A tryptophan on a strand of dihydrodipicolinate reductase lay against both CDR1 and CDR2 of this nanobody, in a site that mixes aromatic rings with charged side chains. All structures and outcomes here were computed rather than measured, so read every effect on binding as a prediction.

Target sequence: MKNAFVGGLLAIMSAAPAAAQDYRPVTDKAEFLSLLAGKNLSNRLYAVNLAVSPDGTIAGTGAGWDITGTWSWQDGFFCREMSWGGDPIPYNCQLVEVAGNDMRFTIDQGAGDSASFRLR

Starting nanobody: DVQLVESGGGLVQAGGSLRLSCAASGFTLSDYSVYWGRQAPGKGREWVSGINRHDGNIAYASSVKGRFTISRDNAKNTLYLQMNNLKPEDTALYYCAKAEERGYLPYLYWGQGTQVTVSS

Numbering runs sequentially along each chain, not by an antibody scheme. That tryptophan, target W65, initially touched binder Y35, N52 and N57. CDR2 also reached the target's G85–D87 stretch, CDR3 covered target Y46, W84 and I107, and the framework rested on target L45, A47 and A63.

Step 1 was L105→R in CDR3, and its predicted binding trailed that of the starting design. The leucine had nestled against target W84 and F117, whereas the arginine variant could not be placed reliably. A charged group was probably a poor substitute for hydrocarbon beside those rings, and leucine stayed.

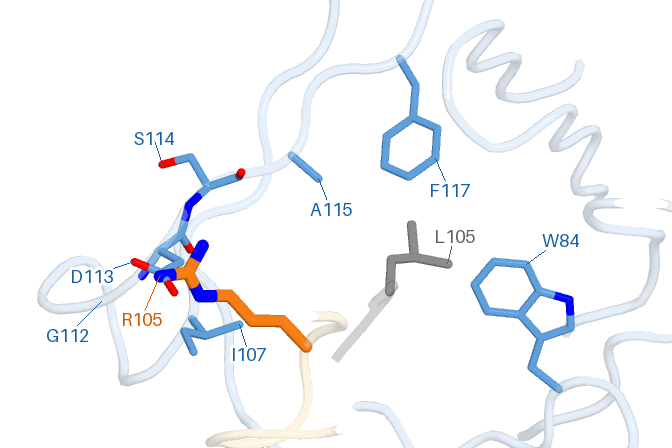
L105→R on the earlier pose near target W84 and F117, with the old side chain gray, the new one orange and target residues blue. Here and below, any dashes link polar atoms that lie close in one sampled model; the text follows the consensus of the predictions, so the two can differ.

Given R53→E in step 2, the model expected diminished binding. This CDR2 arginine had formed a salt bridge with target D87, and with glutamate no dependable pose emerged. Reversing the charge likely turned attraction into repulsion, so arginine was retained.

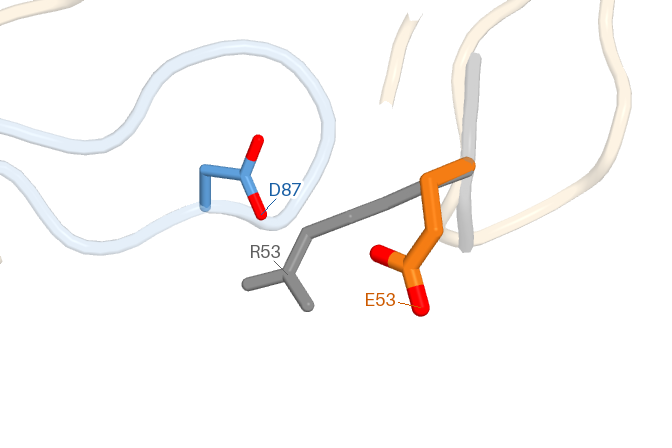
R53→E overlaid on the earlier pose beside target D87.

For step 3, N57→S in CDR2, the binding outlook was likely positive. Asparagine had leaned on target W65, while the shorter serine hydrogen-bonded to it. That bond may have outweighed the loss of another, between the backbone of binder P106 and target Y46. This became the best design so far.

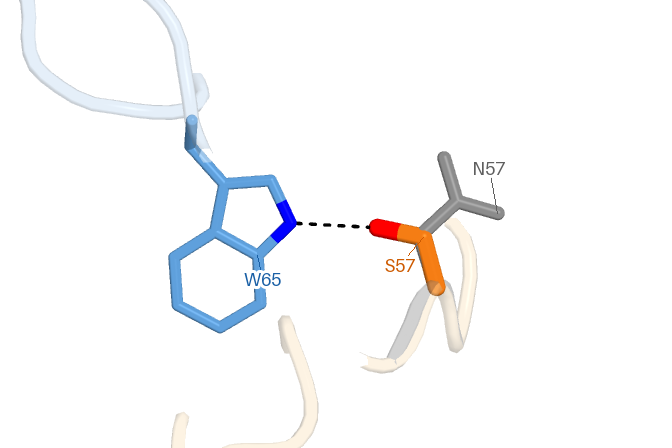
N57→S beside target W65, with the old binder laid onto the new pose.

Applied to that design in step 4, G103→I was predicted to be detrimental. The CDR3 glycine had only grazed target I89 and P90, and the variant had no convincing placement. Isoleucine may have lacked room, or the loop may have needed glycine's backbone freedom. Glycine stayed.

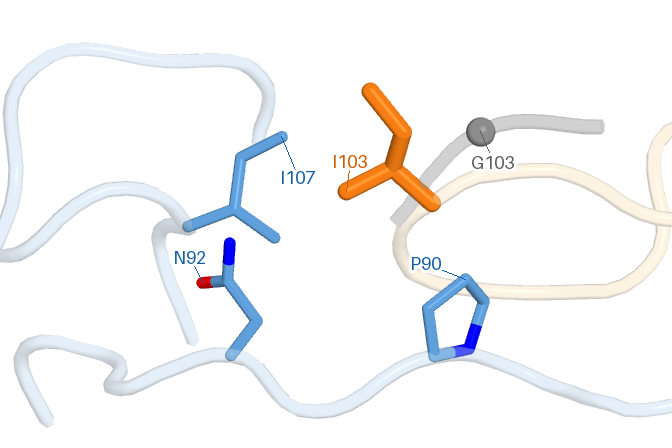
G103→I with target P90, N92 and I107.

The model's guess for step 5 was that Y104→Q left binding about unchanged. In the best design so far, this CDR3 tyrosine lay against target P90, Y91, N92 and I107, its backbone hydrogen-bonded to target R80. In a shifted pose, glutamine bonded to target Q94 and the backbone of target F105, and touched target I107 and A115. Binder E101 also met target D87, and binder L105 met target Y46 and W84. The exchange apparently broke even, and tyrosine was kept.

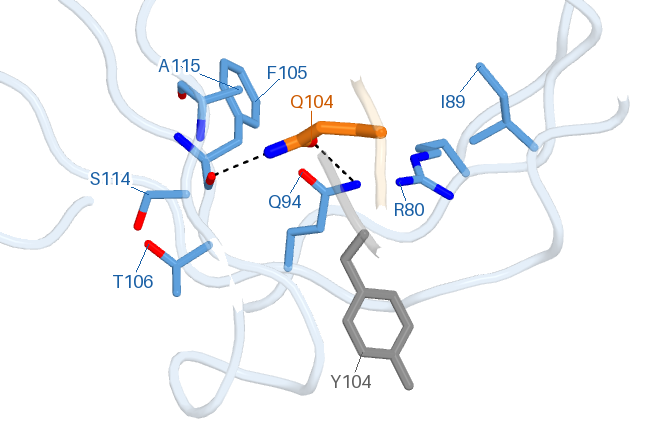
Y104→Q near target R80, Q94, F105 and A115, with the old binder laid onto the new pose.

In step 6, predicted binding by the Y107→R variant resembled that of the best design so far. A hydrogen bond from this CDR3 position to target D113 became a salt bridge. The binder moved, bringing its W47 against target G64 and its L105 against target A115. Charged groups are costly to strip of water, which may be why the salt bridge brought no advantage. The mutation was not carried forward.

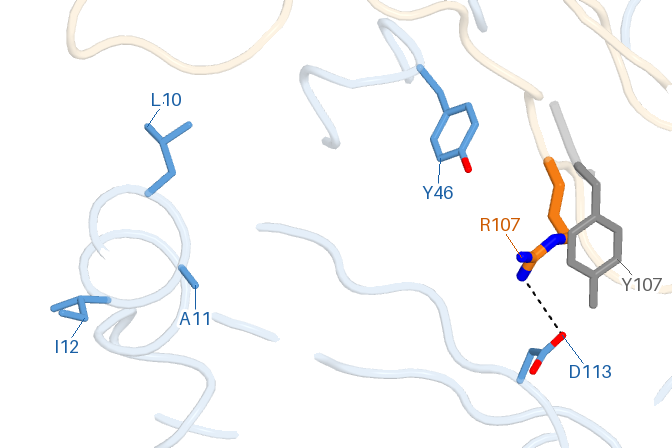
Y107→R with target I12, Y46 and D113.

With H54→N in step 7, the model expected weaker binding. The CDR2 histidine had rested on target G86 and D87 and hydrogen-bonded to the latter. Asparagine kept that bond and added one to the target G86 backbone, but gave up the packing. The pose also moved, and binder Y104 lost its backbone bond to target R80. Those wider changes may have mattered more than the local swap. Histidine remained.

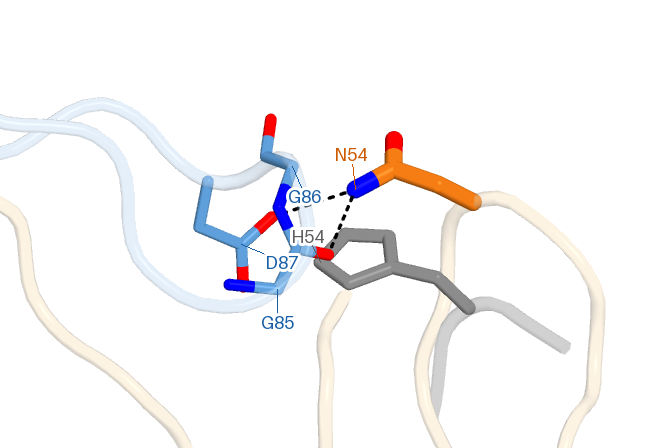
H54→N beside target G85, G86 and D87.

Step 8, I51→W in CDR2, had a negative computed outlook and was dropped. Isoleucine had scarcely reached target W65, and the tryptophan variant gave no trustworthy pose. So marginal a contact explains little, though the large ring might have disturbed the binder's own packing beneath CDR2.

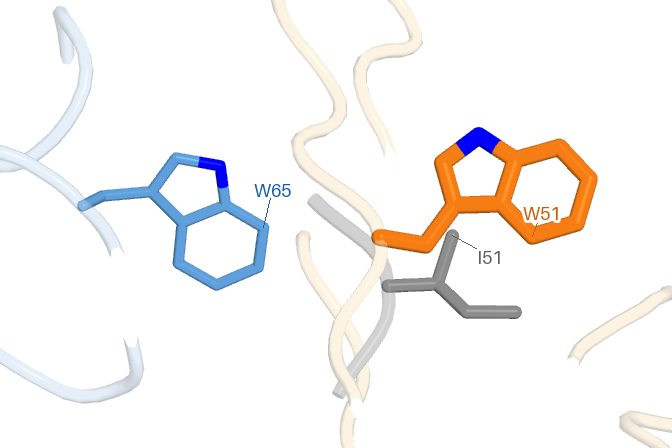
I51→W near target W65.

In step 9, N52→Y was predicted to be severely detrimental. This CDR2 asparagine had sat against target W65 while hydrogen-bonding to the backbone of target G85. With tyrosine, the model could not settle on a complex. The ring was probably too large for the space and its hydroxyl too far out to replace the amide, so asparagine stayed.

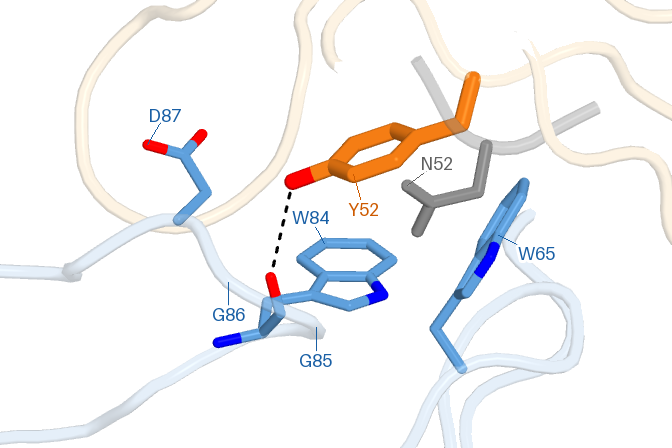
N52→Y among target W65, W84 and G85–D87.

For step 10, the model's guess was that A99→M strengthened binding. Alanine, near the base of CDR3, had made no consistent contact with the target. Methionine reached target W84 as the pose adjusted, and its flexible, sulfur-containing chain plausibly filled empty space beside the indole. The N57→S/A99→M variant became the best design so far.

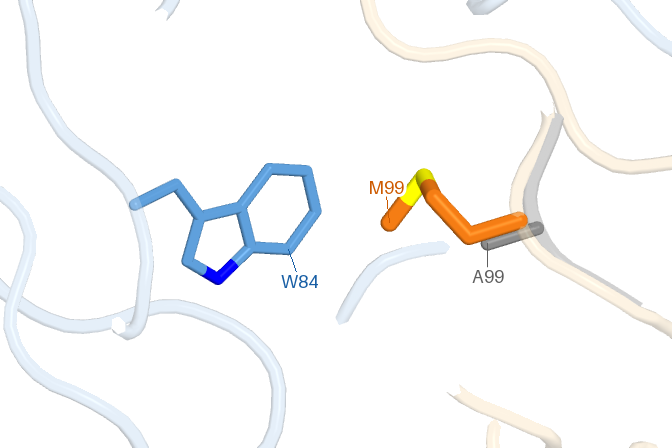
A99→M next to target W84.

Modelled binding after step 11, L108→M, was much like that of the best design so far. Both CDR3 side chains lay against target Y46, although the main-chain hydrogen bond to target A11 disappeared with methionine. Keeping a nonpolar partner for the tyrosine ring seemed to be enough. Leucine was retained.

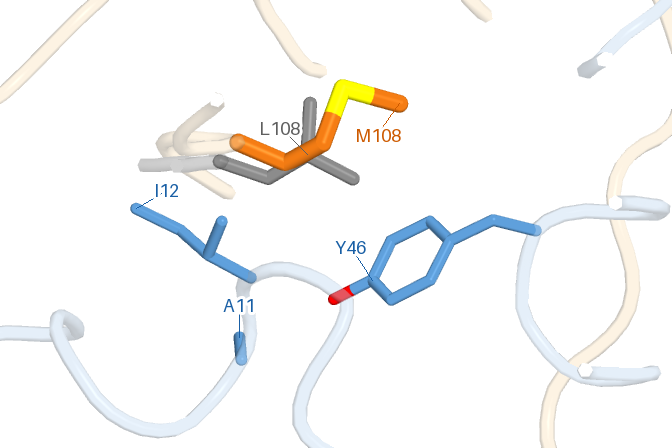
L108→M with target A11, I12 and Y46.

Given H54→N again in step 12, now alongside binder M99, the model expected essentially unaltered binding. Asparagine preserved the packing on target G86 and the hydrogen bond to target D87, and traded packing on D87 for a bond to the target G85 backbone. The contrast with step 7 suggested that its cost depended on the surrounding design. Histidine stayed.

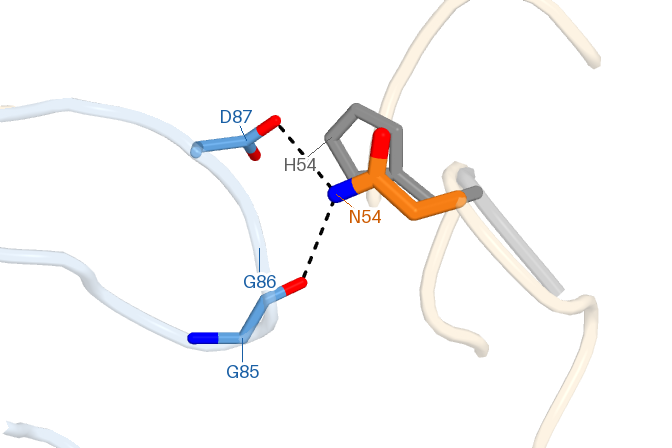
H54→N with the target's G85–D87 stretch.

The predicted outlook for step 13, L108→W, was neutral. Tryptophan lacked leucine's main-chain bond to target A11 but extended beyond target Y46 to W65 and W84. As the binder shifted, its Y35 left target W65 and its W110 left target L45. The gains apparently just paid for the losses, and the mutation was set aside.

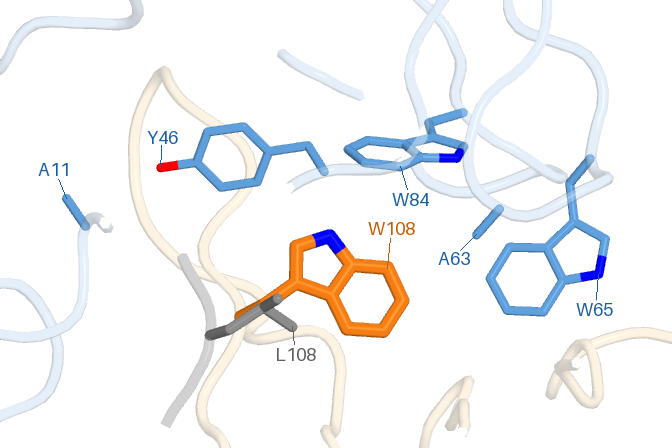
L108→W among target A11, Y46, W65 and W84.

Applied in step 14, Y104→I was predicted to be highly detrimental. No reliable pose replaced the one in which tyrosine lay along target P90–N92 and I107 and bonded through its backbone to target R80. Since glutamine had been tolerated, a ring was evidently not essential. The short, branched isoleucine perhaps offered neither the reach nor the polar tip of those two, and it was discarded.

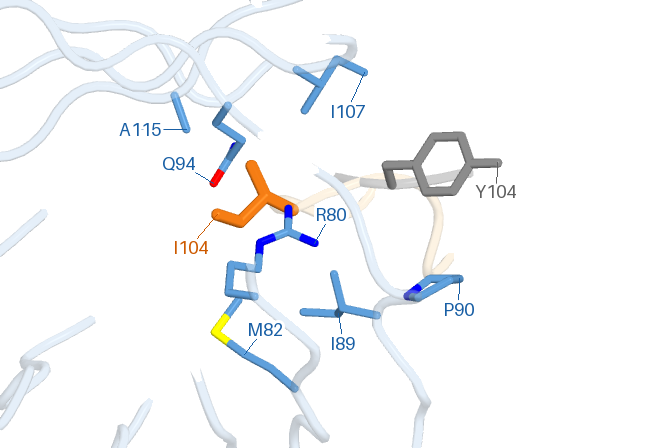
Y104→I on the earlier pose near target R80, P90, Q94 and I107.

In step 15, the model's guess was that E101→I greatly strengthened binding. The CDR3 glutamate had lacked a steady partner, whereas isoleucine settled against target D87 and I89, although binder P106 lost touch with the latter. The mutation likely both added nonpolar packing and removed a negative charge near the target's aspartate. N57→S/A99→M/E101→I became the best design so far.

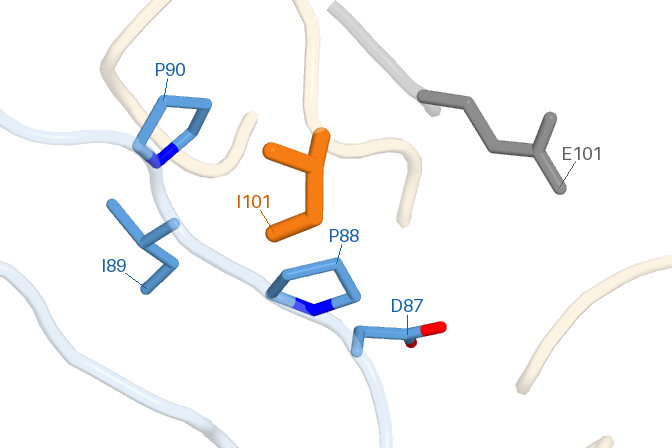
E101→I beside target D87, P88, I89 and P90.

Predicted binding by the G50→L variant of step 16 fell far behind that of the best design so far. This CDR2 glycine had only brushed target W65. Leucine touched target A63, but the pose moved, binder N52 lost its bond to the target G85 backbone, and binder H54 lost both its bond and its packing with target G86. The added bulk seemingly levered CDR2 off that loop, so glycine was kept.

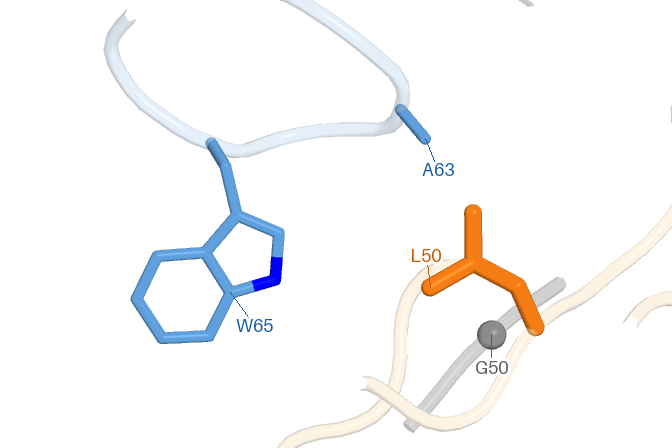
G50→L near target A63 and W65.

Given H54→N in step 17, this time with binder I101 present, the model expected little change. The hydrogen bond to the target backbone moved from G86 to G85, while packing on target G86 and the bond to target D87 persisted. Neither binder residue 54 nor I101 packed against D87 any longer, apparently at little cost. Histidine was retained.

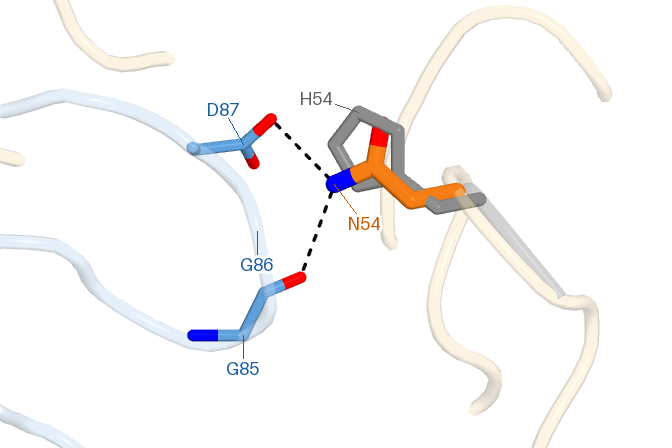
H54→N alongside target G85, G86 and D87.

For step 18, I101→Y, the computed outlook was negative. Tyrosine touched target D87 and I89 just as isoleucine had, and binder S33 even gained contact with target W65. The contacts did not explain the decline, though a compact aliphatic group may simply have fitted better. Isoleucine stayed.

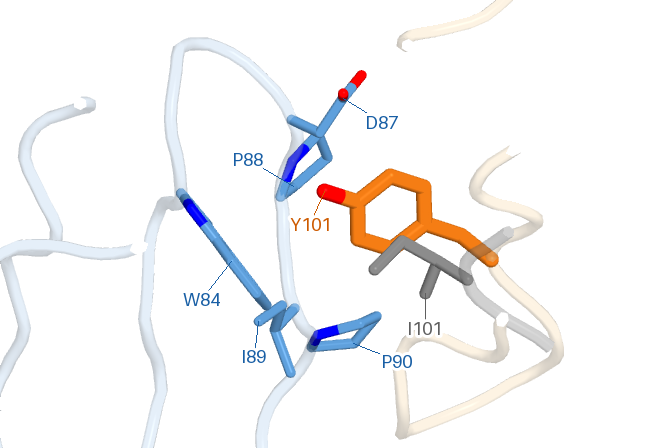
I101→Y with target W84, D87 and I89.

The best design overall was N57→S/A99→M/E101→I. It had a confidently modelled interface and was predicted to bind far better than the start.

Final nanobody: DVQLVESGGGLVQAGGSLRLSCAASGFTLSDYSVYWGRQAPGKGREWVSGINRHDGSIAYASSVKGRFTISRDNAKNTLYLQMNNLKPEDTALYYCAKMEIRGYLPYLYWGQGTQVTVSS

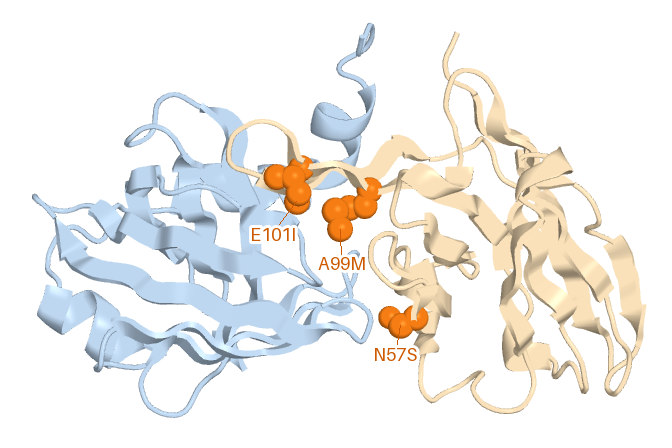
The whole final complex, with the target pale blue, the binder pale orange and side chains that differ from the start as orange spheres.

The predictions favored a binder that covered the target's aromatic rings and kept polar contact with its G85–D87 loop. In CDR2, that meant serine at 57 bonding to target W65, asparagine at 52 between that ring and target G85, and arginine at 53 facing target D87. Histidine suited position 54, with asparagine comparable only in the later designs. In CDR3, they favored methionine at 99 against target W84, isoleucine at 101 against target D87 and I89, and leucine over arginine at 105. There was more latitude at binder 104 (tyrosine or glutamine), 107 (tyrosine or arginine for target D113) and 108 (leucine, methionine or tryptophan on target Y46). Binder Y35, R45, W47, P106 and W110 completed the interface but were never varied.

The predictions argued against bulk at binder positions 50, 51, 52 and 103, an acid at 53, isoleucine at 104, and glutamate or tyrosine in place of isoleucine at 101. Added nonpolar surface was expected to help where a side chain had lacked a steady partner and could reach one without displacing CDR2.